# An antibody Fv against a Paenibacillaceae polymer-forming cytoskeletal protein

Target sequence: MNTIIINGQRITVSGNNVSIVGNCVMVDGQTVTSGLSGTVHVQFEGDLSSLRTDGNVTVHGNVHGNVDAGGSVTCEQVGQNVDAGGSVACNDVQGNVDAGGSVRCGNIQGNIDAGGSIRHQ

Starting Fv: VH: QVQLQQSGAELARPGASVKLSCKATGYTFTYYAIQWVKQRPGQGMEWIGAILPEEGDTRYTQKFKGKATLTADKSSSTAFMQLRSLASEDSAVYYCARLLVRGRSWVIDYWGQGTTLTVSS VL: QAVVTQESALTTSPGETVTLTCRSSTGAITEDNRANWVQEKPDHLFTGLIGGTNKRIPGVPARFSGSLIGDKAALTITGAQTEDEAIYFCALRYDGDWVFGGGTKLTVL

A model of the two together, with the target as the first chain:
């Protein structure tokens, strides 16, 4: 069991794959909270395995796997790819970064496809 | 239900400017980029550019740099396109459309009904 | 600048399988081009069908499928129906830009 914080709400969960669909948050396929709007802020006790959202997300932490967002993404380290319909602001990314908007990251080991400006280490 | 409601038909003289609107309802406006597309008979479809309403970031194809200006008003959930220095070749139907991103699934899913612009001397 | 090419017109019959194609001037189409298929019906009614090469938009009939075939993107209509008579556009993403094909007019007789 681990703690996840979603927009300041503390929730005990048994997984680490986060999916945000519509106004609902699911962890490993189980709905854990709902009624969300705007940018969703996620903090997890540990690293997430994956994160998928229809909207905008800020992860206060790392994701070992992929980050997939309909909107914009802010995150720390990402172990695989980032796909975002909006802008991407992350530290290091081990895979590719595909963004509809701008990209501002540390090191990106893979390829970069951005609709806006690119700035990385 | 997602809808993109565009402003009514425009009649303009050469050299004038026009501002077209695209009001979004049924979804969170700031989560999705809005695409703008021009359609002329015999010229097919031309992508003009896109705006990310959350950040206000814009992207234009080279042909439309200096011709089109995209803006968005988050409080009214409305995207705008201004066309400047109008000429007869600007006569067309203009569409707004929404980009949905889910992982590598990048989909232009909902379209406005179009705004007809007629430029005549 | 990339050019996206489609068949100008195709004719099929109800119940037949028809495949529309989309070709890039820059080379083989890959999943990084995010191929989209959009249907235009009379009075400028535009409906998204497929994005990301092969992902059907919810509510789109299952007879529509997208794929990569050789160097091209393809829209396949399995068991075409009379209401599928329309113009079909593909759109490809290049370095942050979208480029539309000229559209294929599908006639169902």
């Amino acid at each position: 069991m681990n703690t996840i914080i979603i927009n300041g709400q503390r929730i005990t969960v048994s997984g680490n794959n986060v999916s945000i669909v519509g106004n609902c948050v699911m962890v490993d396929g189980q709905t854990v909270t709902s009624g969300l709007s705007g940018t969703v802020h996620v903090q997890f006790e540990g690293d997430l395995s994956s994160l998928r959202t229809d909207g905008n997300v800020t992860v206060h932490g790392n994701v070992h796997g992929n980050v997939d967002a309909g909107g914009s993404v802010t995150c720390e380290q990402v172990g695989q790819n980032v796909d975002a319909g909006g802008s991407v602001a992350c530290n290091d990314v081990q895979g590719n970064v595909d963004a509809g908007g701008s990209v501002r990251c540390g090191n990106i080991q893979g390829n970069i496809d951005a609709g806006g400006s690119i700035r990385h280490q | 239900q997602v809808q993109l409601q565009q402003s009514g038909a425009e009649l303009a003289r050469p050299g004038a400017s026009v501002k077209l609107s695209c009001k979004a309802t049924g979804y969170t406006f700031t989560y999705y980029a809005i695409q703008w597309v021009k359609q002329r008979p015999g010229q097919g479809m031309e992508w003009i550019g896109a705006i990310l309403p959350e950040e206000g970031d814009t992207r234009y194809t080279q042909k439309f740099k200096g011709k089109a200006t995209l803006t968005a008003d988050k409080s009214s959930s409305t995207a705008f396109m201004q066309l400047r220095s109008l000429a007869s070749e600007d006569s067309a139907v203009y569409y707004c459309a929404r980009l949905l991103v889910r992982g590598r699934s990048w989909v232009i899913d909902y379209w406005g009904q179009g705004t007809t612009l007629t430029v005549s001397s | 600048q990339a050019v996206v090419t489609q068949e100008s017109a195709l004719t099929t019959s109800p119940g037949e399988t028809v495949t529309l194609t989309c070709r890039s001037s820059t080379g083989a189409i890959t999943e990084d081009n995010r191929a989209n298929w959009v249907q235009e019906k009379p009075d400028h009614l535009f409906t998204g069908l497929i994005g990301g090469t092969n992902k059907r938009i919810p509510g789109v009939p299952a007879r529509f499928s997208g794929s990569l075939i050789g160097d091209k993107a393809a829209l396949t209509i399995t068991g075409a129906q009379t209401e599928d008579e329309a113009i079909y556009f593909c759109a490809l993403r290049y370095d942050g830009d979208w480029v539309f094909g000229g559209g294929t007019k599908l006639t169902v007789l």

The site is a sheet of repeated strands carrying Asp68, Asp83, Asp98 and Asp113, with Arg52 and Asp54 at one end and glycine-rich loops alongside. Binder residues are marked HC (heavy chain) or LC (light chain) and numbered sequentially along each chain; unmarked residues belong to the target.

All structures and binding outcomes here are computed, not measured. Each trial is compared with the parent, the best design up to that point.

## CDR-H2 and CDR-H3

Trial 1 puts asparagine in place of HC Leu52, which rests on Gly86 and Gly101. Predicted binding is reduced. The asparagine hydrogen-bonds to Ser72 but gives up the packing, probably a poor exchange where glycines leave flat backbone for a nonpolar group to cover.

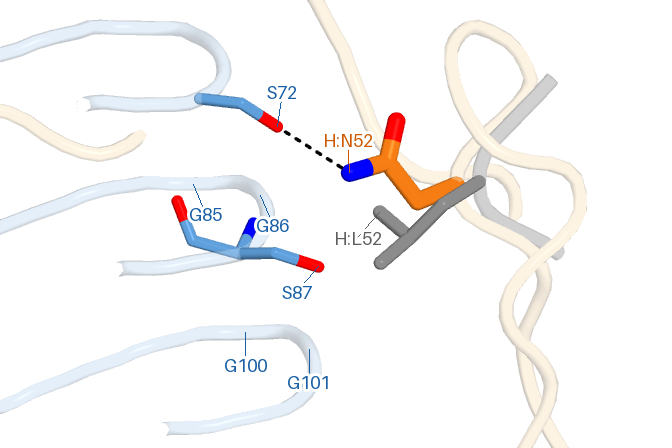
Asparagine in place of HC Leu52 near Ser72, Gly86 and Gly101, with the old side chain gray, the new one orange and target residues blue. In every panel, a dashed line is a polar contact in that particular model; the discussion ignores those that don't recur across predictions.

Trial 2 combines serine in place of HC Asp57, which grazes Ser102, with leucine in place of HC Val101, which packs against Ala84 and Gly85. The pair scores above the parent and is carried forward. The serine makes only glancing contact, while the leucine spans Asp83, Ala84, Asp98 and Ala99. HC Glu54 gains hydrogen bonds to Asn56 and Ser72, and HC Glu55 to the Ser102 backbone. Broader packing may help, but neither mutation can be credited alone.

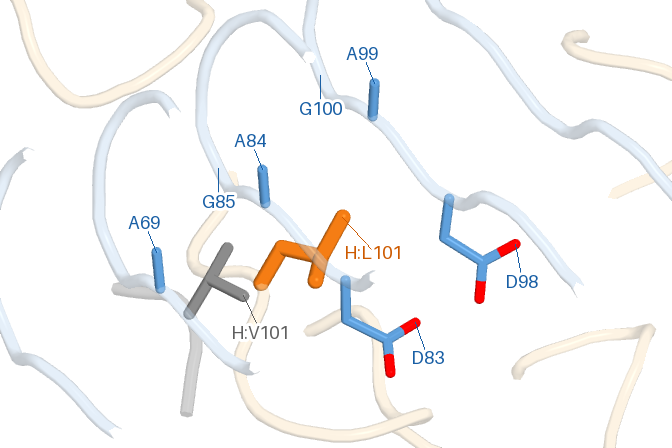
Leucine in place of HC Val101, with Asp83, Ala84, Asp98 and Ala99.

Trial 3 places aspartate in place of HC Gly103, whose backbone hydrogen-bonds to Asp68. Predicted binding is improved, and this becomes the parent. The aspartate keeps that bond and forms a salt bridge with Arg52, which apparently outweighs having the like-charged Asp68 nearby. Neighbouring HC Arg102 and HC Arg104 also gain contacts.

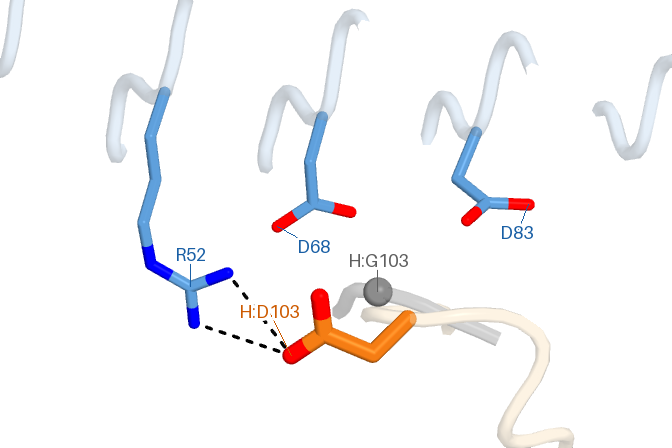
Aspartate in place of HC Gly103, with Arg52, Asp68 and Asp83.

Trial 4 has tyrosine in place of HC Leu101, which lies on Asp83, Asp98 and Ala99, and serine in place of HC Asp103, the partner of Arg52. It scores far below the parent, and no reliable complex is predicted. The ring may be too bulky, and serine cannot form the salt bridge; either could be responsible.

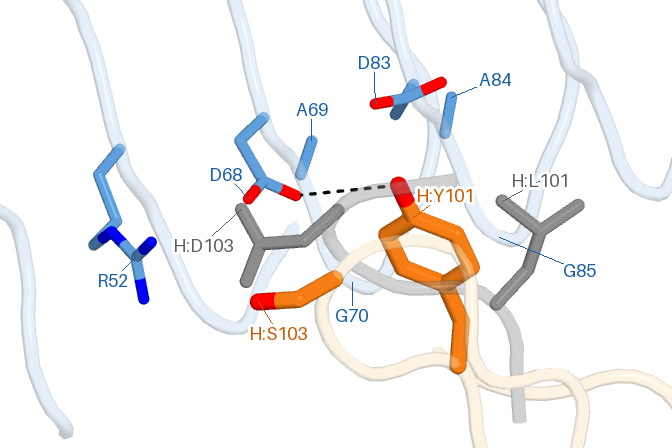
Tyrosine in place of HC Leu101 and serine in place of HC Asp103, with Arg52, Asp68, Asp83 and Ala84.

## The Asp113 end and the Gly55 loop

Trial 5 introduces tyrosine in place of LC Arg93, which packs and pairs with Asp113 and hydrogen-bonds to the Ala114 backbone. Predicted binding is sharply reduced, leaving the Fv's position uncertain. A neutral ring seems unable to replace the positive charge beside this carboxylate.

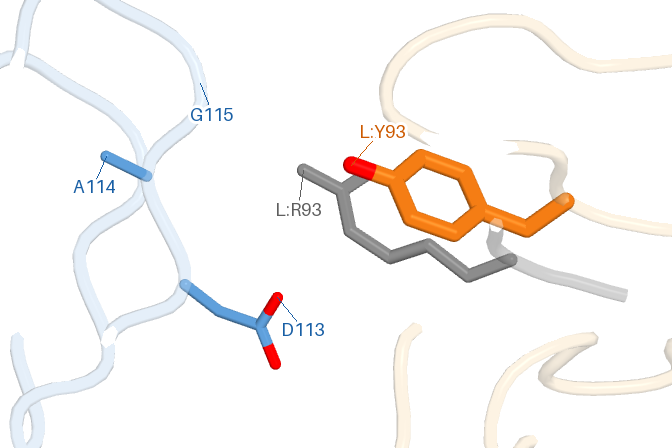
Tyrosine in place of LC Arg93, with Asp113, Ala114 and Gly115.

Trial 6 uses phenylalanine in place of HC Tyr31, which covers Gly55, Asn56, Gly70 and Gly71, and asparagine in place of HC Arg59, which brushes Ala114 and Gly115. This design scores below the parent. The phenylalanine misses Gly70, the asparagine only skims Gly115, and HC Arg102 stops packing on Asp68. These small changes do not reveal which mutation is costly.

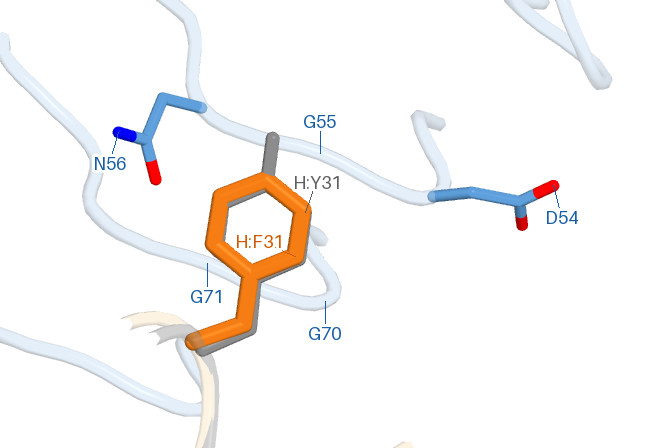
Phenylalanine in place of HC Tyr31, with Gly55, Asn56, Gly70 and Gly71.

Trial 7 pairs asparagine in place of that same HC Tyr31 with leucine in place of HC Arg104, which lies along Asp83 and Asn96 and bonds to Asp83 through its backbone. Predicted binding is greatly reduced. The asparagine reaches only Gly71, and the leucine retains only the backbone bond. HC Glu54, HC Arg102 and HC Trp106 also lose contacts, suggesting that the two shorter side chains together loosen the wider interface.

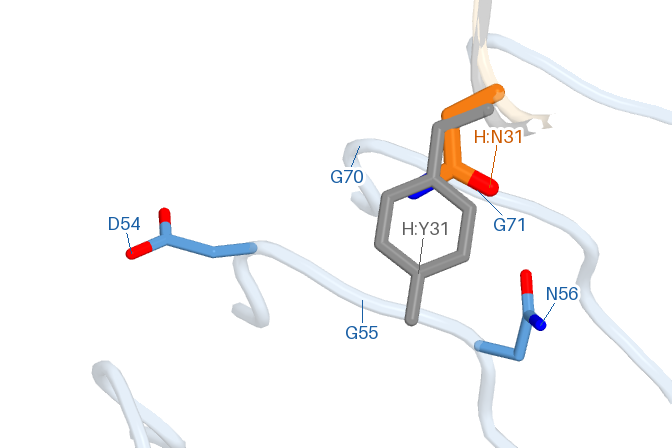
Asparagine in place of HC Tyr31, with Gly55, Asn56, Gly70 and Gly71.

## The central strands and adjoining turns

Trial 8 puts glycine in place of HC Arg102. Although close to the like-charged Arg52, this arginine forms salt bridges with Asp54 and Asp68, bonds to the Thr53 backbone and packs along Asp68, Ala69 and Gly70. The variant scores far below the parent, with no dependable binding mode. Removing the side chain likely removes an anchor, and glycine may also make the loop floppier.

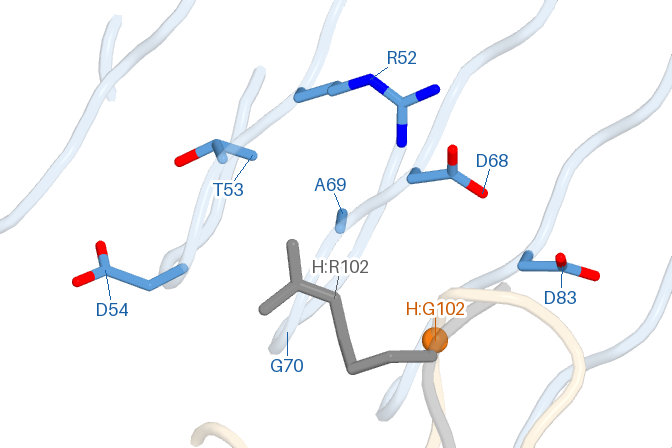
Glycine in place of HC Arg102, with Arg52, Thr53, Asp54 and Asp68.

In trial 9, serine goes in place of HC Leu101, which sits on Asp83, Asp98 and Ala99. Predicted binding is much reduced. Serine hardly reaches Ala84 and Gly85. HC Glu55 gains a hydrogen bond to Ser87, but HC Arg102 lifts off Ala69 and Gly70, and HC Arg104 loses its backbone bond. Nonpolar bulk here probably helps seat the whole loop.

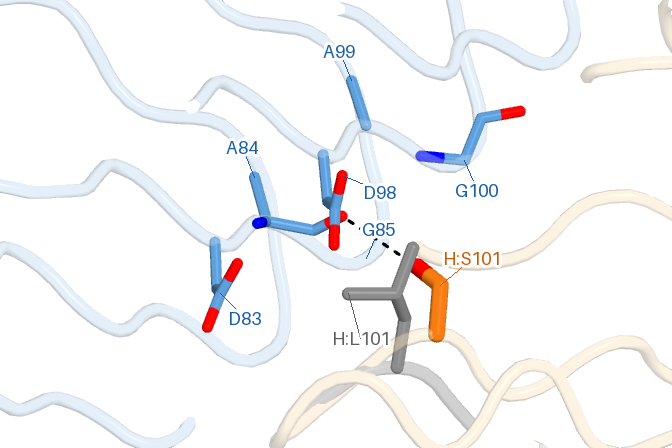
Serine in place of HC Leu101, with Asp83, Ala84, Gly85 and Ala99.

Trial 10 tests tryptophan in place of HC Tyr31, the cover for Gly55, Asn56, Gly70 and Gly71. It scores below the parent. The larger ring keeps Gly55 and Gly71 and reaches Asp54, but leaves Asn56 and Gly70. HC Arg102 and HC Arg104 lose some packing too, so the extra bulk may nudge the Fv out of position.

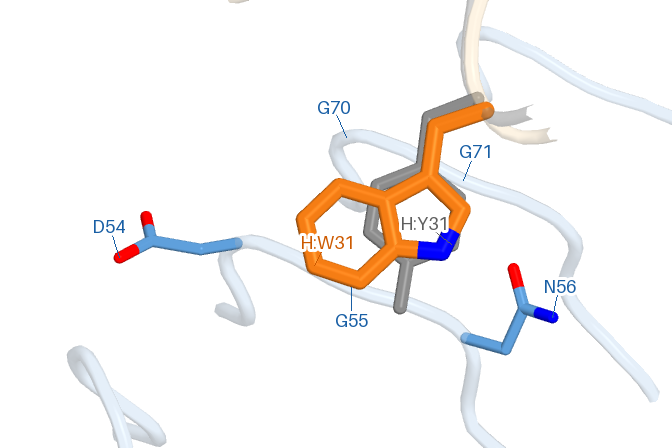
Tryptophan in place of HC Tyr31, with Asp54, Gly55, Asn56 and Gly71.

Trial 11 has isoleucine in place of HC Leu101, again the residue over Asp83, Asp98 and Ala99. Predicted binding is improved, and the mutation is kept. Isoleucine settles on Ala84, Gly85 and Ala99. Branching nearer the backbone seems to direct the same nonpolar volume onto the alanines and away from the charged aspartates.

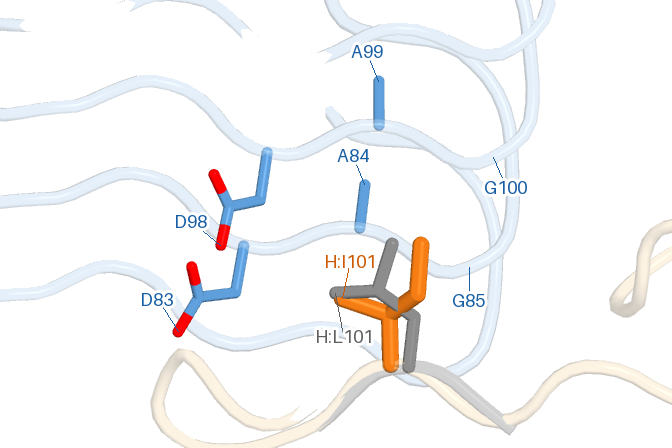
Isoleucine in place of HC Leu101, with Ala84, Gly85 and Ala99.

Trial 12 places methionine in place of HC Arg104, which in this parent pairs with Asp98 besides contacting Asp83 and Asn96. Predicted binding is essentially unchanged, so the parent stays. Methionine keeps the backbone bond and packs on Asn81 and Asp83. A long, flexible side chain may matter more here than charge.

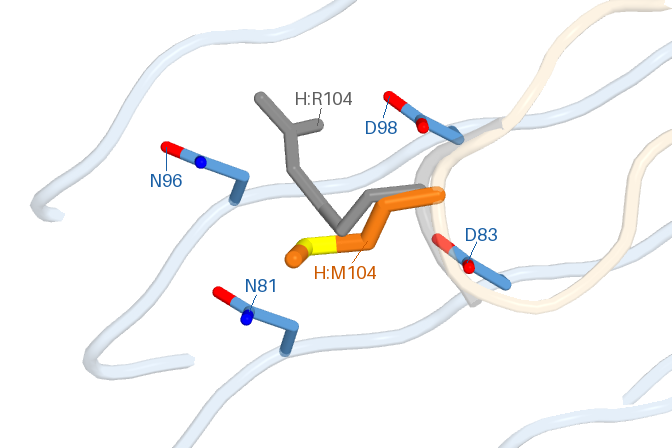
Methionine in place of HC Arg104, with Asn81, Asp83, Asn96 and Asp98.

## The glycine loops and the aspartate row

Trial 13 combines isoleucine in place of HC Leu52, on Gly86 and Gly101, with asparagine in place of HC Arg104, on Asp83, Asn96 and Asp98. The result scores far below the parent. Isoleucine shifts to Gly100 and Gly101, while asparagine keeps just the backbone bond. That echoes leucine at HC position 104 and fits a need for length, though both were tested alongside another mutation.

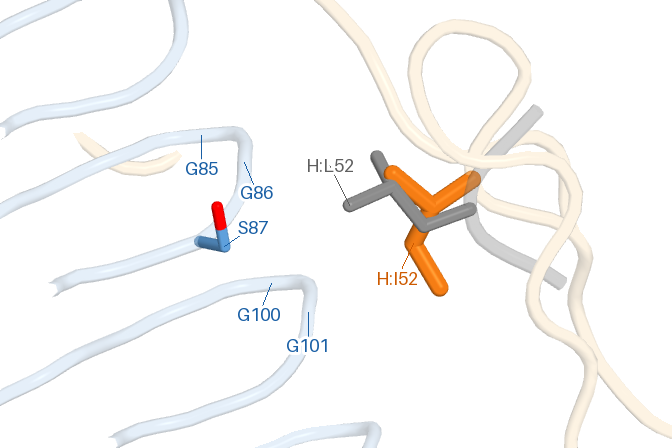
Isoleucine in place of HC Leu52, with Gly86, Gly100 and Gly101.

Trial 14 brings leucine in place of HC Tyr31, now on Gly55, Asn56 and Gly71, and arginine in place of HC Glu54, which hydrogen-bonds to Asn56 and Ser72. It scores about level with the parent, which is retained. Leucine still covers both glycines, and arginine lies against Ser72 without the hydrogen bonds. The ring and those bonds may be dispensable, or the mutations may offset each other.

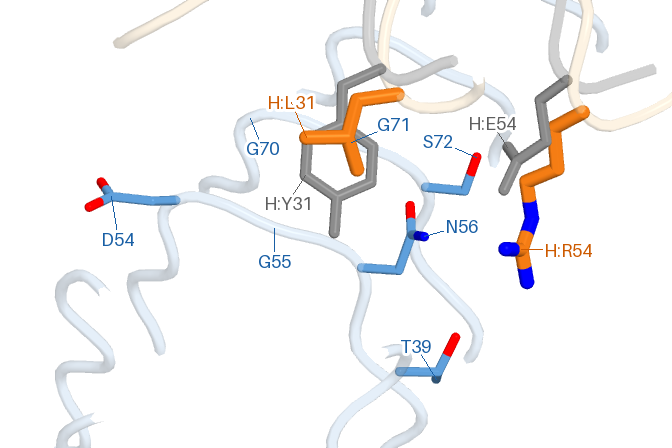
Leucine in place of HC Tyr31 and arginine in place of HC Glu54, with Gly55, Asn56, Gly71 and Ser72.

Trial 15 puts histidine in place of HC Arg102, which bridges Asp54 and Asp68 and contacts Thr53, Ala69 and Gly70. Predicted binding is reduced. Histidine packs against Arg52 and Asp68 and hydrogen-bonds to the latter, but forms neither salt bridge. Shorter and mostly neutral, it seems only a partial substitute.

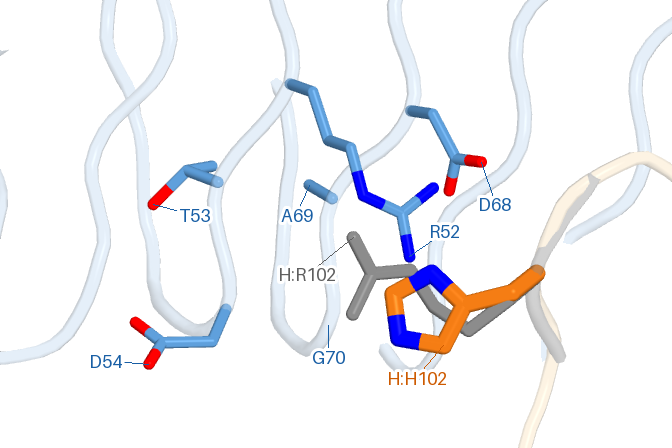
Histidine in place of HC Arg102, with Arg52, Asp54 and Asp68.

## The resulting interface

The best design comes from trial 11, with serine in place of HC Asp57, isoleucine in place of HC Val101 and aspartate in place of HC Gly103. It scores far above the starting Fv, and its interface is predicted with confidence.

Final Fv: VH: QVQLQQSGAELARPGASVKLSCKATGYTFTYYAIQWVKQRPGQGMEWIGAILPEEGSTRYTQKFKGKATLTADKSSSTAFMQLRSLASEDSAVYYCARLLIRDRSWVIDYWGQGTTLTVSS VL: QAVVTQESALTTSPGETVTLTCRSSTGAITEDNRANWVQEKPDHLFTGLIGGTNKRIPGVPARFSGSLIGDKAALTITGAQTEDEAIYFCALRYDGDWVFGGGTKLTVL

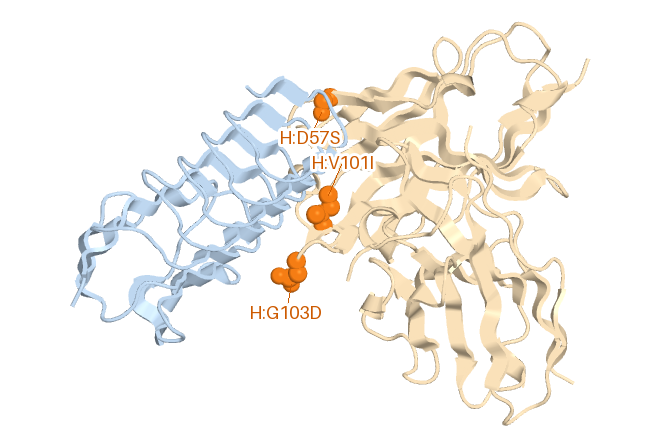
The final complex, with the target pale blue, the binder pale orange and side chains that differ from the start as orange spheres.

## What the target wants

The predictions favor matched charges along the strands: HC Arg102 between Asp54 and Asp68, HC Asp103 against Arg52, and LC Arg93 on Asp113. HC Trp106 and LC Arg34 also engage Asp98 and Asp113, although neither is varied. HC position 104 appears to need a long side chain, with arginine and methionine about equal.

Over the alanines and glycines, the predictions favor medium-sized nonpolar side chains: isoleucine at HC position 101 and leucine at HC position 52. HC Tyr31 suits the Gly55 and Gly71 loops, with leucine tolerated alongside HC Arg54.

They disfavor small polar residues at these packing positions, tryptophan at HC position 31, and giving up the salt bridges of HC Arg102 or LC Arg93.